Mutating a nanobody against an unannotated Lentimonas protein

The target is an unannotated protein from an unclassified Lentimonas, possibly a single domain of it.

Target sequence: MTVMKHSSFIISLMLGLLTTMQLSATEVEWLKQFRWEQRIILVKVAKGNSRPVVEILKAAEGDIKERAILWFVIDGPSVVTNYQGEPQLDVSIQLSNVYYAEEHRYGVCLIGKDGGLKHRQKRLDLDELFRRIDAMPMRRAEMRSMSRD

Starting nanobody, numbered sequentially along the chain: DVQLVESGGGLVNPGGSLRLSCAASGRTFSNNVMGWFRQAPGKEREFVVAISWGGSTYDAVSLEGRFTISRDNAKNTVYLQINSLRPEDTAVYYCASDGPGVGLNLDDPDEYDYWGQGTLVTVSS

Here is the predicted structure of the unmutated complex.
Amino acid sequence: MTVMKHSSFIISLMLGLLTTMQLSATEVEWLKQFRWEQRIILVKVAKGNSRPVVEILKAAEGDIKERAILWFVIDGPSVVTNYQGEPQLDVSIQLSNVYYAEEHRYGVCLIGKDGGLKHRQKRLDLDELFRRIDAMPMRRAEMRSMSRD
Amino acid sequence: DVQLVESGGGLVNPGGSLRLSCAASGRTFSNNVMGWFRQAPGKEREFVVAISWGGSTYDAVSLEGRFTISRDNAKNTVYLQINSLRPEDTAVYYCASDGPGVGLNLDDPDEYDYWGQGTLVTVSS
């Protein structure tokens, strides 16, 4: 009885560690070019649900540019973005596999300038994302520099 | 808080039309989505159509374009035009609104925080 409890705990911990290690070992290589330059907002929607999200992101263009944000809206194989170049051909698949595997079929991801995942949302709440970004030390320094001009 | 009040339901003949209204009052959210659902007796609540703050629409494919949504943001009101009514359209029609943030799966009732009490549409057989 007691030995079985300890064995079950160890097996569960090992499985949890393996799952975490697999997820953390997979990164989207194409996004690494934006480190230290851009924050990233990912939004994965249920099929056909991208239009309201894209509307909101485009309407917030000024606030998005001020915070150096790239955004990507993922709708199946399709991606809509404010990136001015050509996204890598399979970027929607890579983003989905890394950020939306298993229990995260849809959602919002905020990725910091260091490339780290900072926050997730179930709905796109841009005001909340902007508040979180503005509380970051690097962002506070940016805002102080801008207010001098 | 948000209150939603539907109106315009009633009894109609097959092939007829109705226009439903949903007035929102209290705290409202810019950038919200508003939608219409319906529930026939003994059935699950079914998505009909939704409209974003910017006017983009999203409708259930199975309804063959007979349901048209519009909104008047100045009045915080959405409208549902129902054309070519059939007996199977008999249901209580609910207006719904999402809360803070924009839902990512607009067909799902769980994406909507605020609901009206409904307005009954009966299509005679």

Nothing here is measured: every structure and outcome is a computed prediction.

Trial 1. Bearing G54L in CDR2 and N105V in CDR3, the binder is predicted to bind more strongly than the starting design. Glycine hardly reaches target E55, whereas leucine rests against it. Valine keeps asparagine's contacts with target A46 and Y106 while offering them a less polar surface. Either change could account for the gain. Both pass into the parent, the best design so far, on which the next trial builds.

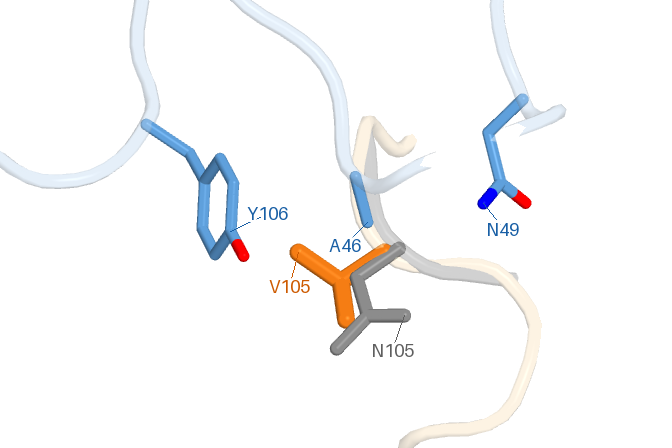
N105V beside target A46, N49 and Y106, with the old side chain gray, the new one orange and target residues blue. Only one of the repeated predictions is pictured each time, with dashes for its possible hydrogen bonds; a bond that most other predictions lack is treated as absent in the text.

Trial 2. When introduced into this parent, L104T greatly impairs predicted binding. The CDR3 leucine lies against target V43, V45 and G107 and makes a backbone hydrogen bond with target A46. With threonine, no reliable bound arrangement emerges. This parent may depend on the larger nonpolar side chain, and leucine stays.

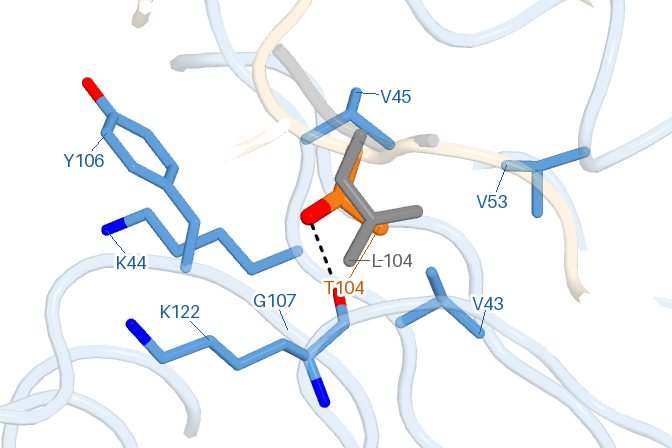
L104T among target V43, V45, Y106 and G107.

Trial 3. Computed against the parent, D98T is strongly positive for binding. In CDR3, aspartate only grazes target R123, while threonine settles against it, as binder L104 now does too. An acid might seem the natural partner for arginine, but this one makes no salt bridge, so a neutral residue that fits closely plausibly serves better. The mutation is kept, although binder S52 loses contact with target P52 and binder S56 its hydrogen bond to target E55.

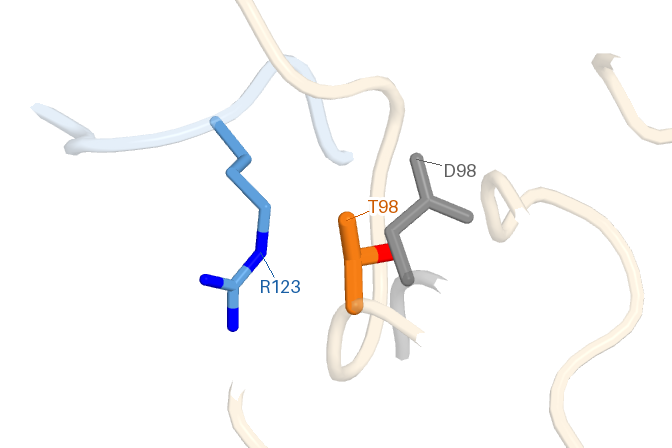
D98T beside target R123.

Trial 4. Relative to the parent, T57V with G101E is predicted to strongly disfavor complex formation. Position 57 has no lasting target contact before or after. In CDR3, G101 skims target R123, L124 and D125. Glutamate gains a salt bridge to R123 but brings its charge close to the acidic D125, and binder T98 and P100 lose their contacts with R123. Repulsion and crowding may outweigh the new bridge, though the mutations are not tested separately. Neither is kept.

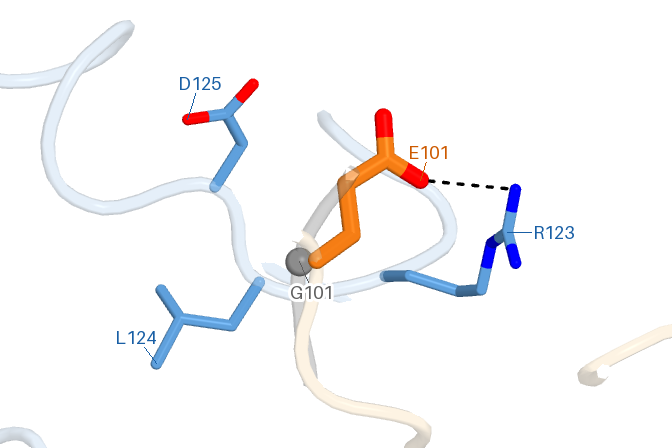
G101E beside target R123, L124 and D125.

Trial 5. It seems that E111D, placed in the parent, is unfavorable to predicted binding. Both acids hydrogen-bond to target R123 through their backbone, and binder S56 even regains its bond to target E55. The contacts do not explain the decline, and the parent stands.

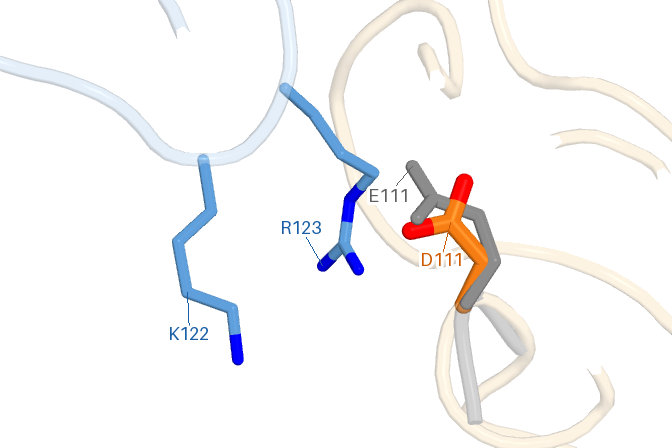
E111D near target K122 and R123.

Trial 6. Bearing V105A, the binder is expected to bind the target more strongly. Alanine gives up target A46 but still touches target Y106. CDR2 changes too: W53 meets target I56, and S56 and Y58 hydrogen-bond to target E55 and N49, respectively. Meanwhile, binder S52 and L54 lose contacts with E55, and L104 with target R123. The smaller side chain may let the loops settle more favorably, and it is carried forward.

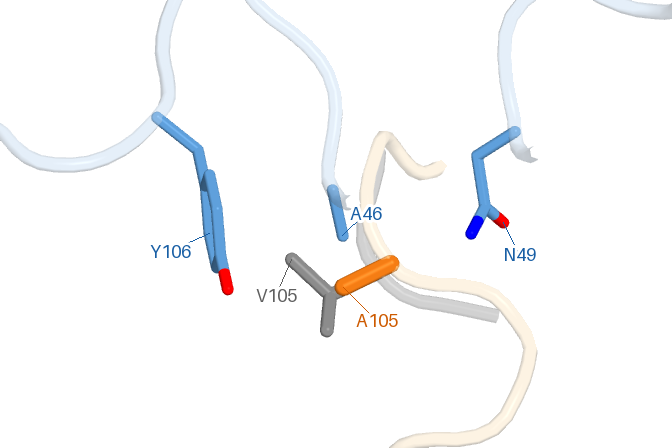
V105A beside target A46, N49 and Y106.

Trial 7. When introduced together, L104T and E111D improve predicted binding. Threonine keeps the contact with target V45 and the backbone bond to target A46, while letting go of V43 and G107. D111 retains its backbone bond to target R123. Elsewhere in CDR3, D107 gains a hydrogen bond to target N49, which binder Y58 releases, and target K122 gains a bond from the D110 backbone and a salt bridge from D113.

These polar contacts may repay the lost packing. Each mutation was harmful alone in an earlier parent, so the benefit presumably depends on their pairing, on A105, or on both. The pair joins the parent.

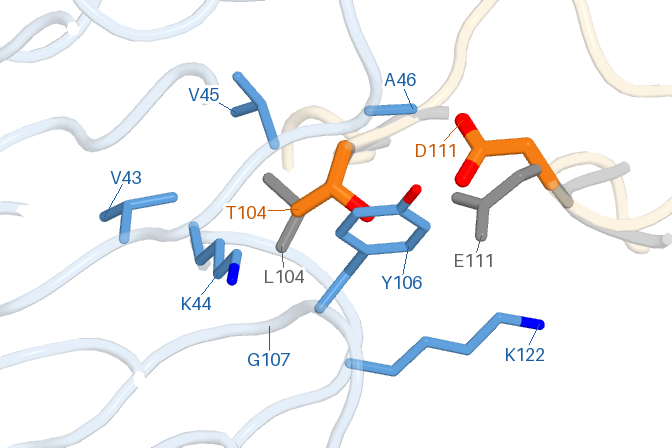
L104T and E111D, with target V43, V45, A46 and K122.

Trial 8. Computed against the parent, G101V is strongly negative for binding. Glycine sits lightly beside target R123, L124 and D125, and the valine variant cannot be placed on the target with confidence. A branched side chain may lack room here, or the loop may need backbone angles that only glycine adopts easily. Glycine stays.

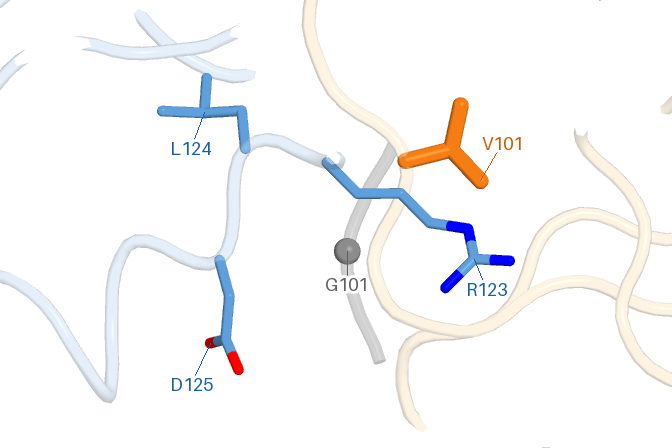
G101V, laid onto the parent's pose, beside target R123, L124 and D125.

Trial 9. Relative to the parent, P100N with T104I appears to strongly disfavor the modelled complex. N100 gains a backbone hydrogen bond to target R123, which proline only brushes, and I104 adds target Y106 to threonine's contacts. However, binder W53 leaves target I56, V102 no longer rests on target L124, and D107 loses its bond to target N49. Local gains may come at the expense of the wider fit. Neither mutation can be blamed alone, and both are dropped.

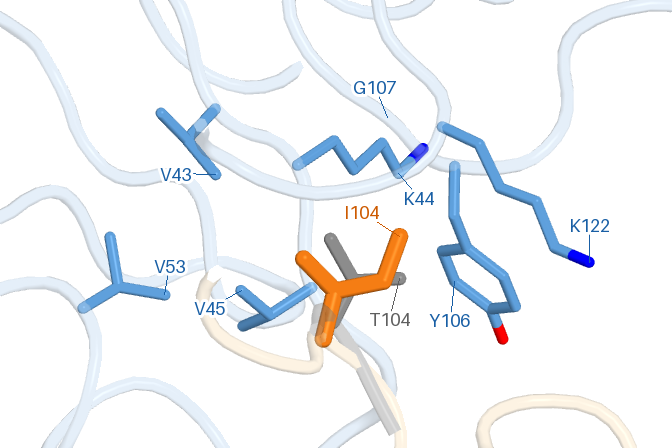
T104I among target V43, V45, Y106 and G107.

Trial 10. Placed in the parent, L54S seems highly unfavorable to predicted binding. Leucine now lies against target I56 on a helix, whereas the small, polar serine holds no consistent contact. Binder V102 and L106 also lose their packing against target L124 and P52, respectively. This suggests that nonpolar bulk at position 54 helps seat the whole interface, and leucine is retained.

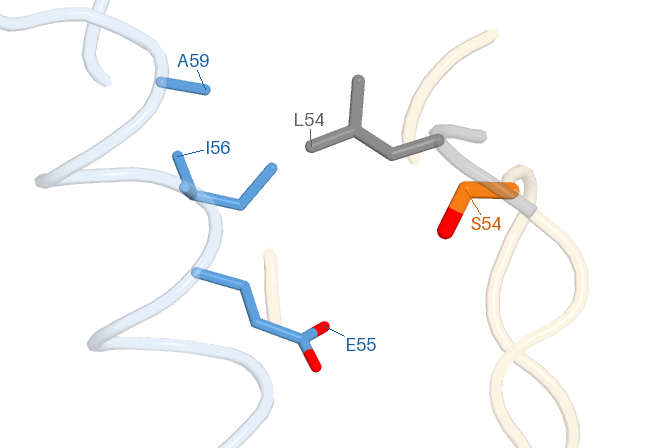
L54S beside target E55, I56 and A59.

Trial 11. Bearing S56N and T104K, the binder is predicted to bind much less strongly. Asparagine preserves serine's hydrogen bond to target E55. Lysine keeps the backbone bond to target A46 but trades target V45 for Y106, and binder V102 loses its packing against target I56 and L124. A long, charged side chain may suit this largely nonpolar spot poorly, although S56N could contribute. Both are discarded.

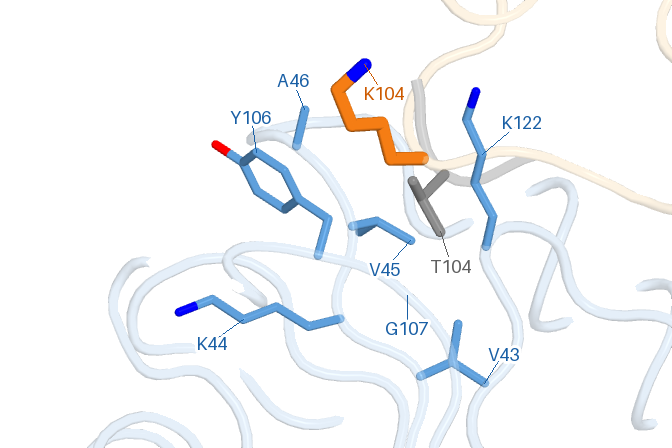
T104K among target V45, A46, Y106 and K122.

Trial 12. When introduced into the parent, Y58F and G101P severely impair predicted binding. Tyrosine lies against target R51 and P52 and hydrogen-bonds to target E55, and phenylalanine lacks its hydroxyl. Proline restricts the backbone where glycine allows freedom. The variant has no trustworthy bound structure, so either explanation is only an inference, and the parent is unchanged.

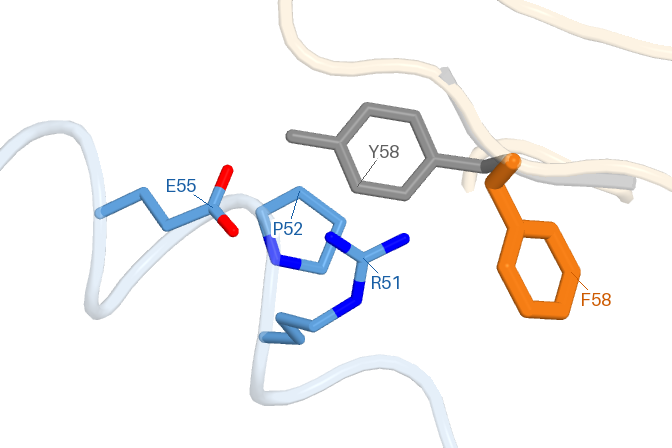
Y58F, laid onto the parent's pose, beside target R51, P52 and E55.

Trial 13. Computed against the parent, G101D is sharply negative for binding. No dependable complex emerges to show the new contacts. Aspartate would sit near target R123 but also near the like-charged D125. Since neutral valine fares badly too, losing glycine may matter more than charge. The mutation is rejected.

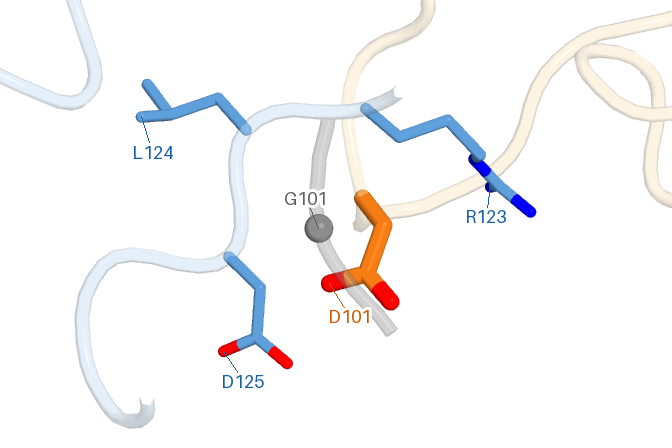
G101D beside target R123, L124 and D125.

Trial 14. Relative to the parent, P100G with L106I is expected to disfavor complex formation. Position 100 remains at the fringe of target R123, and isoleucine keeps leucine's backbone bond to target N49 and its contact with target P52. The visible loss lies elsewhere, in the salt bridge from binder D113 to target K122. A looser or reshaped CDR3 could be responsible, and neither mutation is kept.

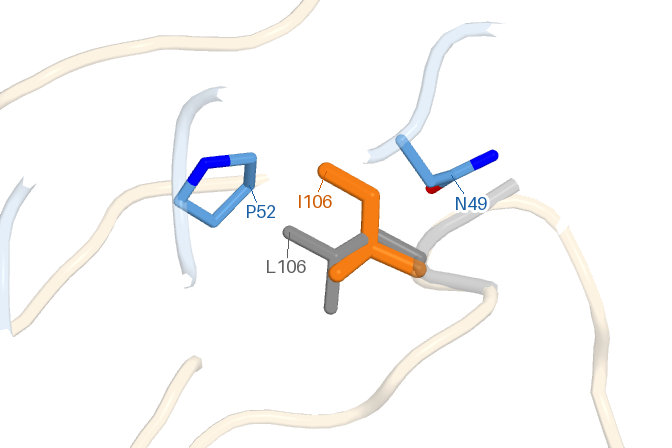
L106I beside target N49 and P52.

Trial 15. It seems that G103D with D107E is very unfavorable to predicted binding. In the parent, G103 lightly touches target V53 and R123, and D107 hydrogen-bonds to target N49. The variant finds no convincing placement. Aspartate may crowd the loop, or the longer glutamate may misplace that bond. Both are set aside.

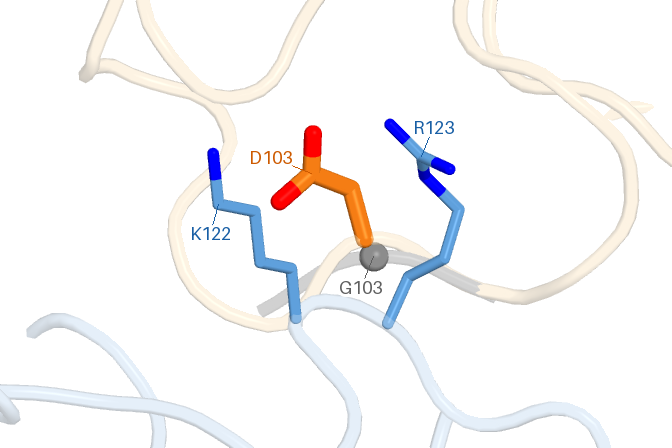
G103D near target K122 and R123.

Trial 16. Bearing G101A, the binder is predicted to bind far less strongly. Alanine makes fuller contact with target R123 and D125 than glycine does, but CDR2 rearranges. Despite some new packing, L54 loses target I56, S56 its bond to target E55, and T57 its backbone bond to target R51. Even a methyl group appears enough to disturb the fit, so glycine remains.

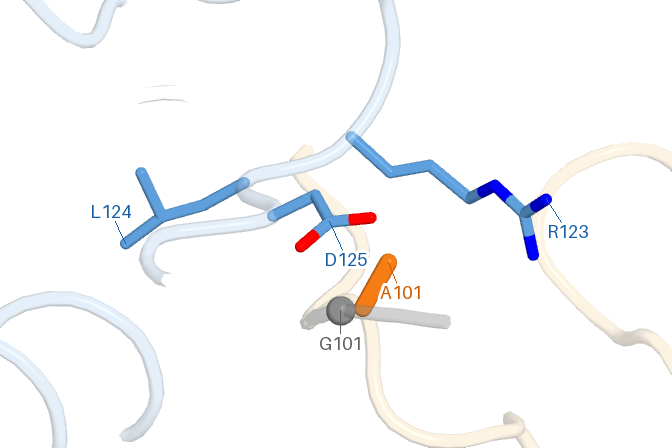
G101A beside target R123, L124 and D125.

The best design is the one from trial 7. It carries G54L, D98T, L104T, N105A and E111D, and is predicted to bind far better than the start, with a confidently modelled interface.

Final sequence: DVQLVESGGGLVNPGGSLRLSCAASGRTFSNNVMGWFRQAPGKEREFVVAISWLGSTYDAVSLEGRFTISRDNAKNTVYLQINSLRPEDTAVYYCASTGPGVGTALDDPDDYDYWGQGTLVTVSS

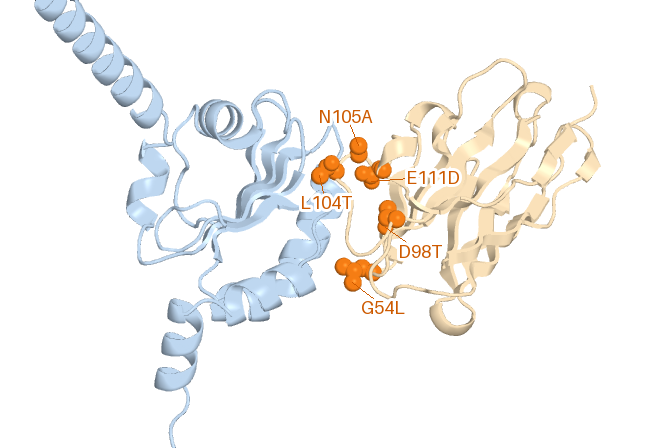
The whole final complex, with the target pale blue, the binder pale orange and side chains that differ from the start as orange spheres.

For this target, the predictions favor a binder whose CDR2 covers the helix, with bulky nonpolar W53 and L54 against target I56 and the hydroxyl-bearing S56 and Y58 bonding to target E55. In CDR3, they favor nonpolar V102 against target P52, V53, I56 and L124, and L106 against target P52. Backbone hydrogen bonds from binder positions 102, 104 and 106 tie the loop to target L124, A46 and N49, respectively. Neutral T98 suits target R123, acidic D113 pairs with target K122 and R123, and D107 bonds to target N49. A small alanine is preferred at binder position 105, and T104 is favored only in the company of A105 and D111.

The predictions argue most consistently against replacing binder G101, and also against a small polar residue at position 54. Changes at binder P100 or G103, and isoleucine or lysine at 104, look risky too, though they appear only in paired mutations. An added contact is best judged together with what the rest of the interface gives up for it.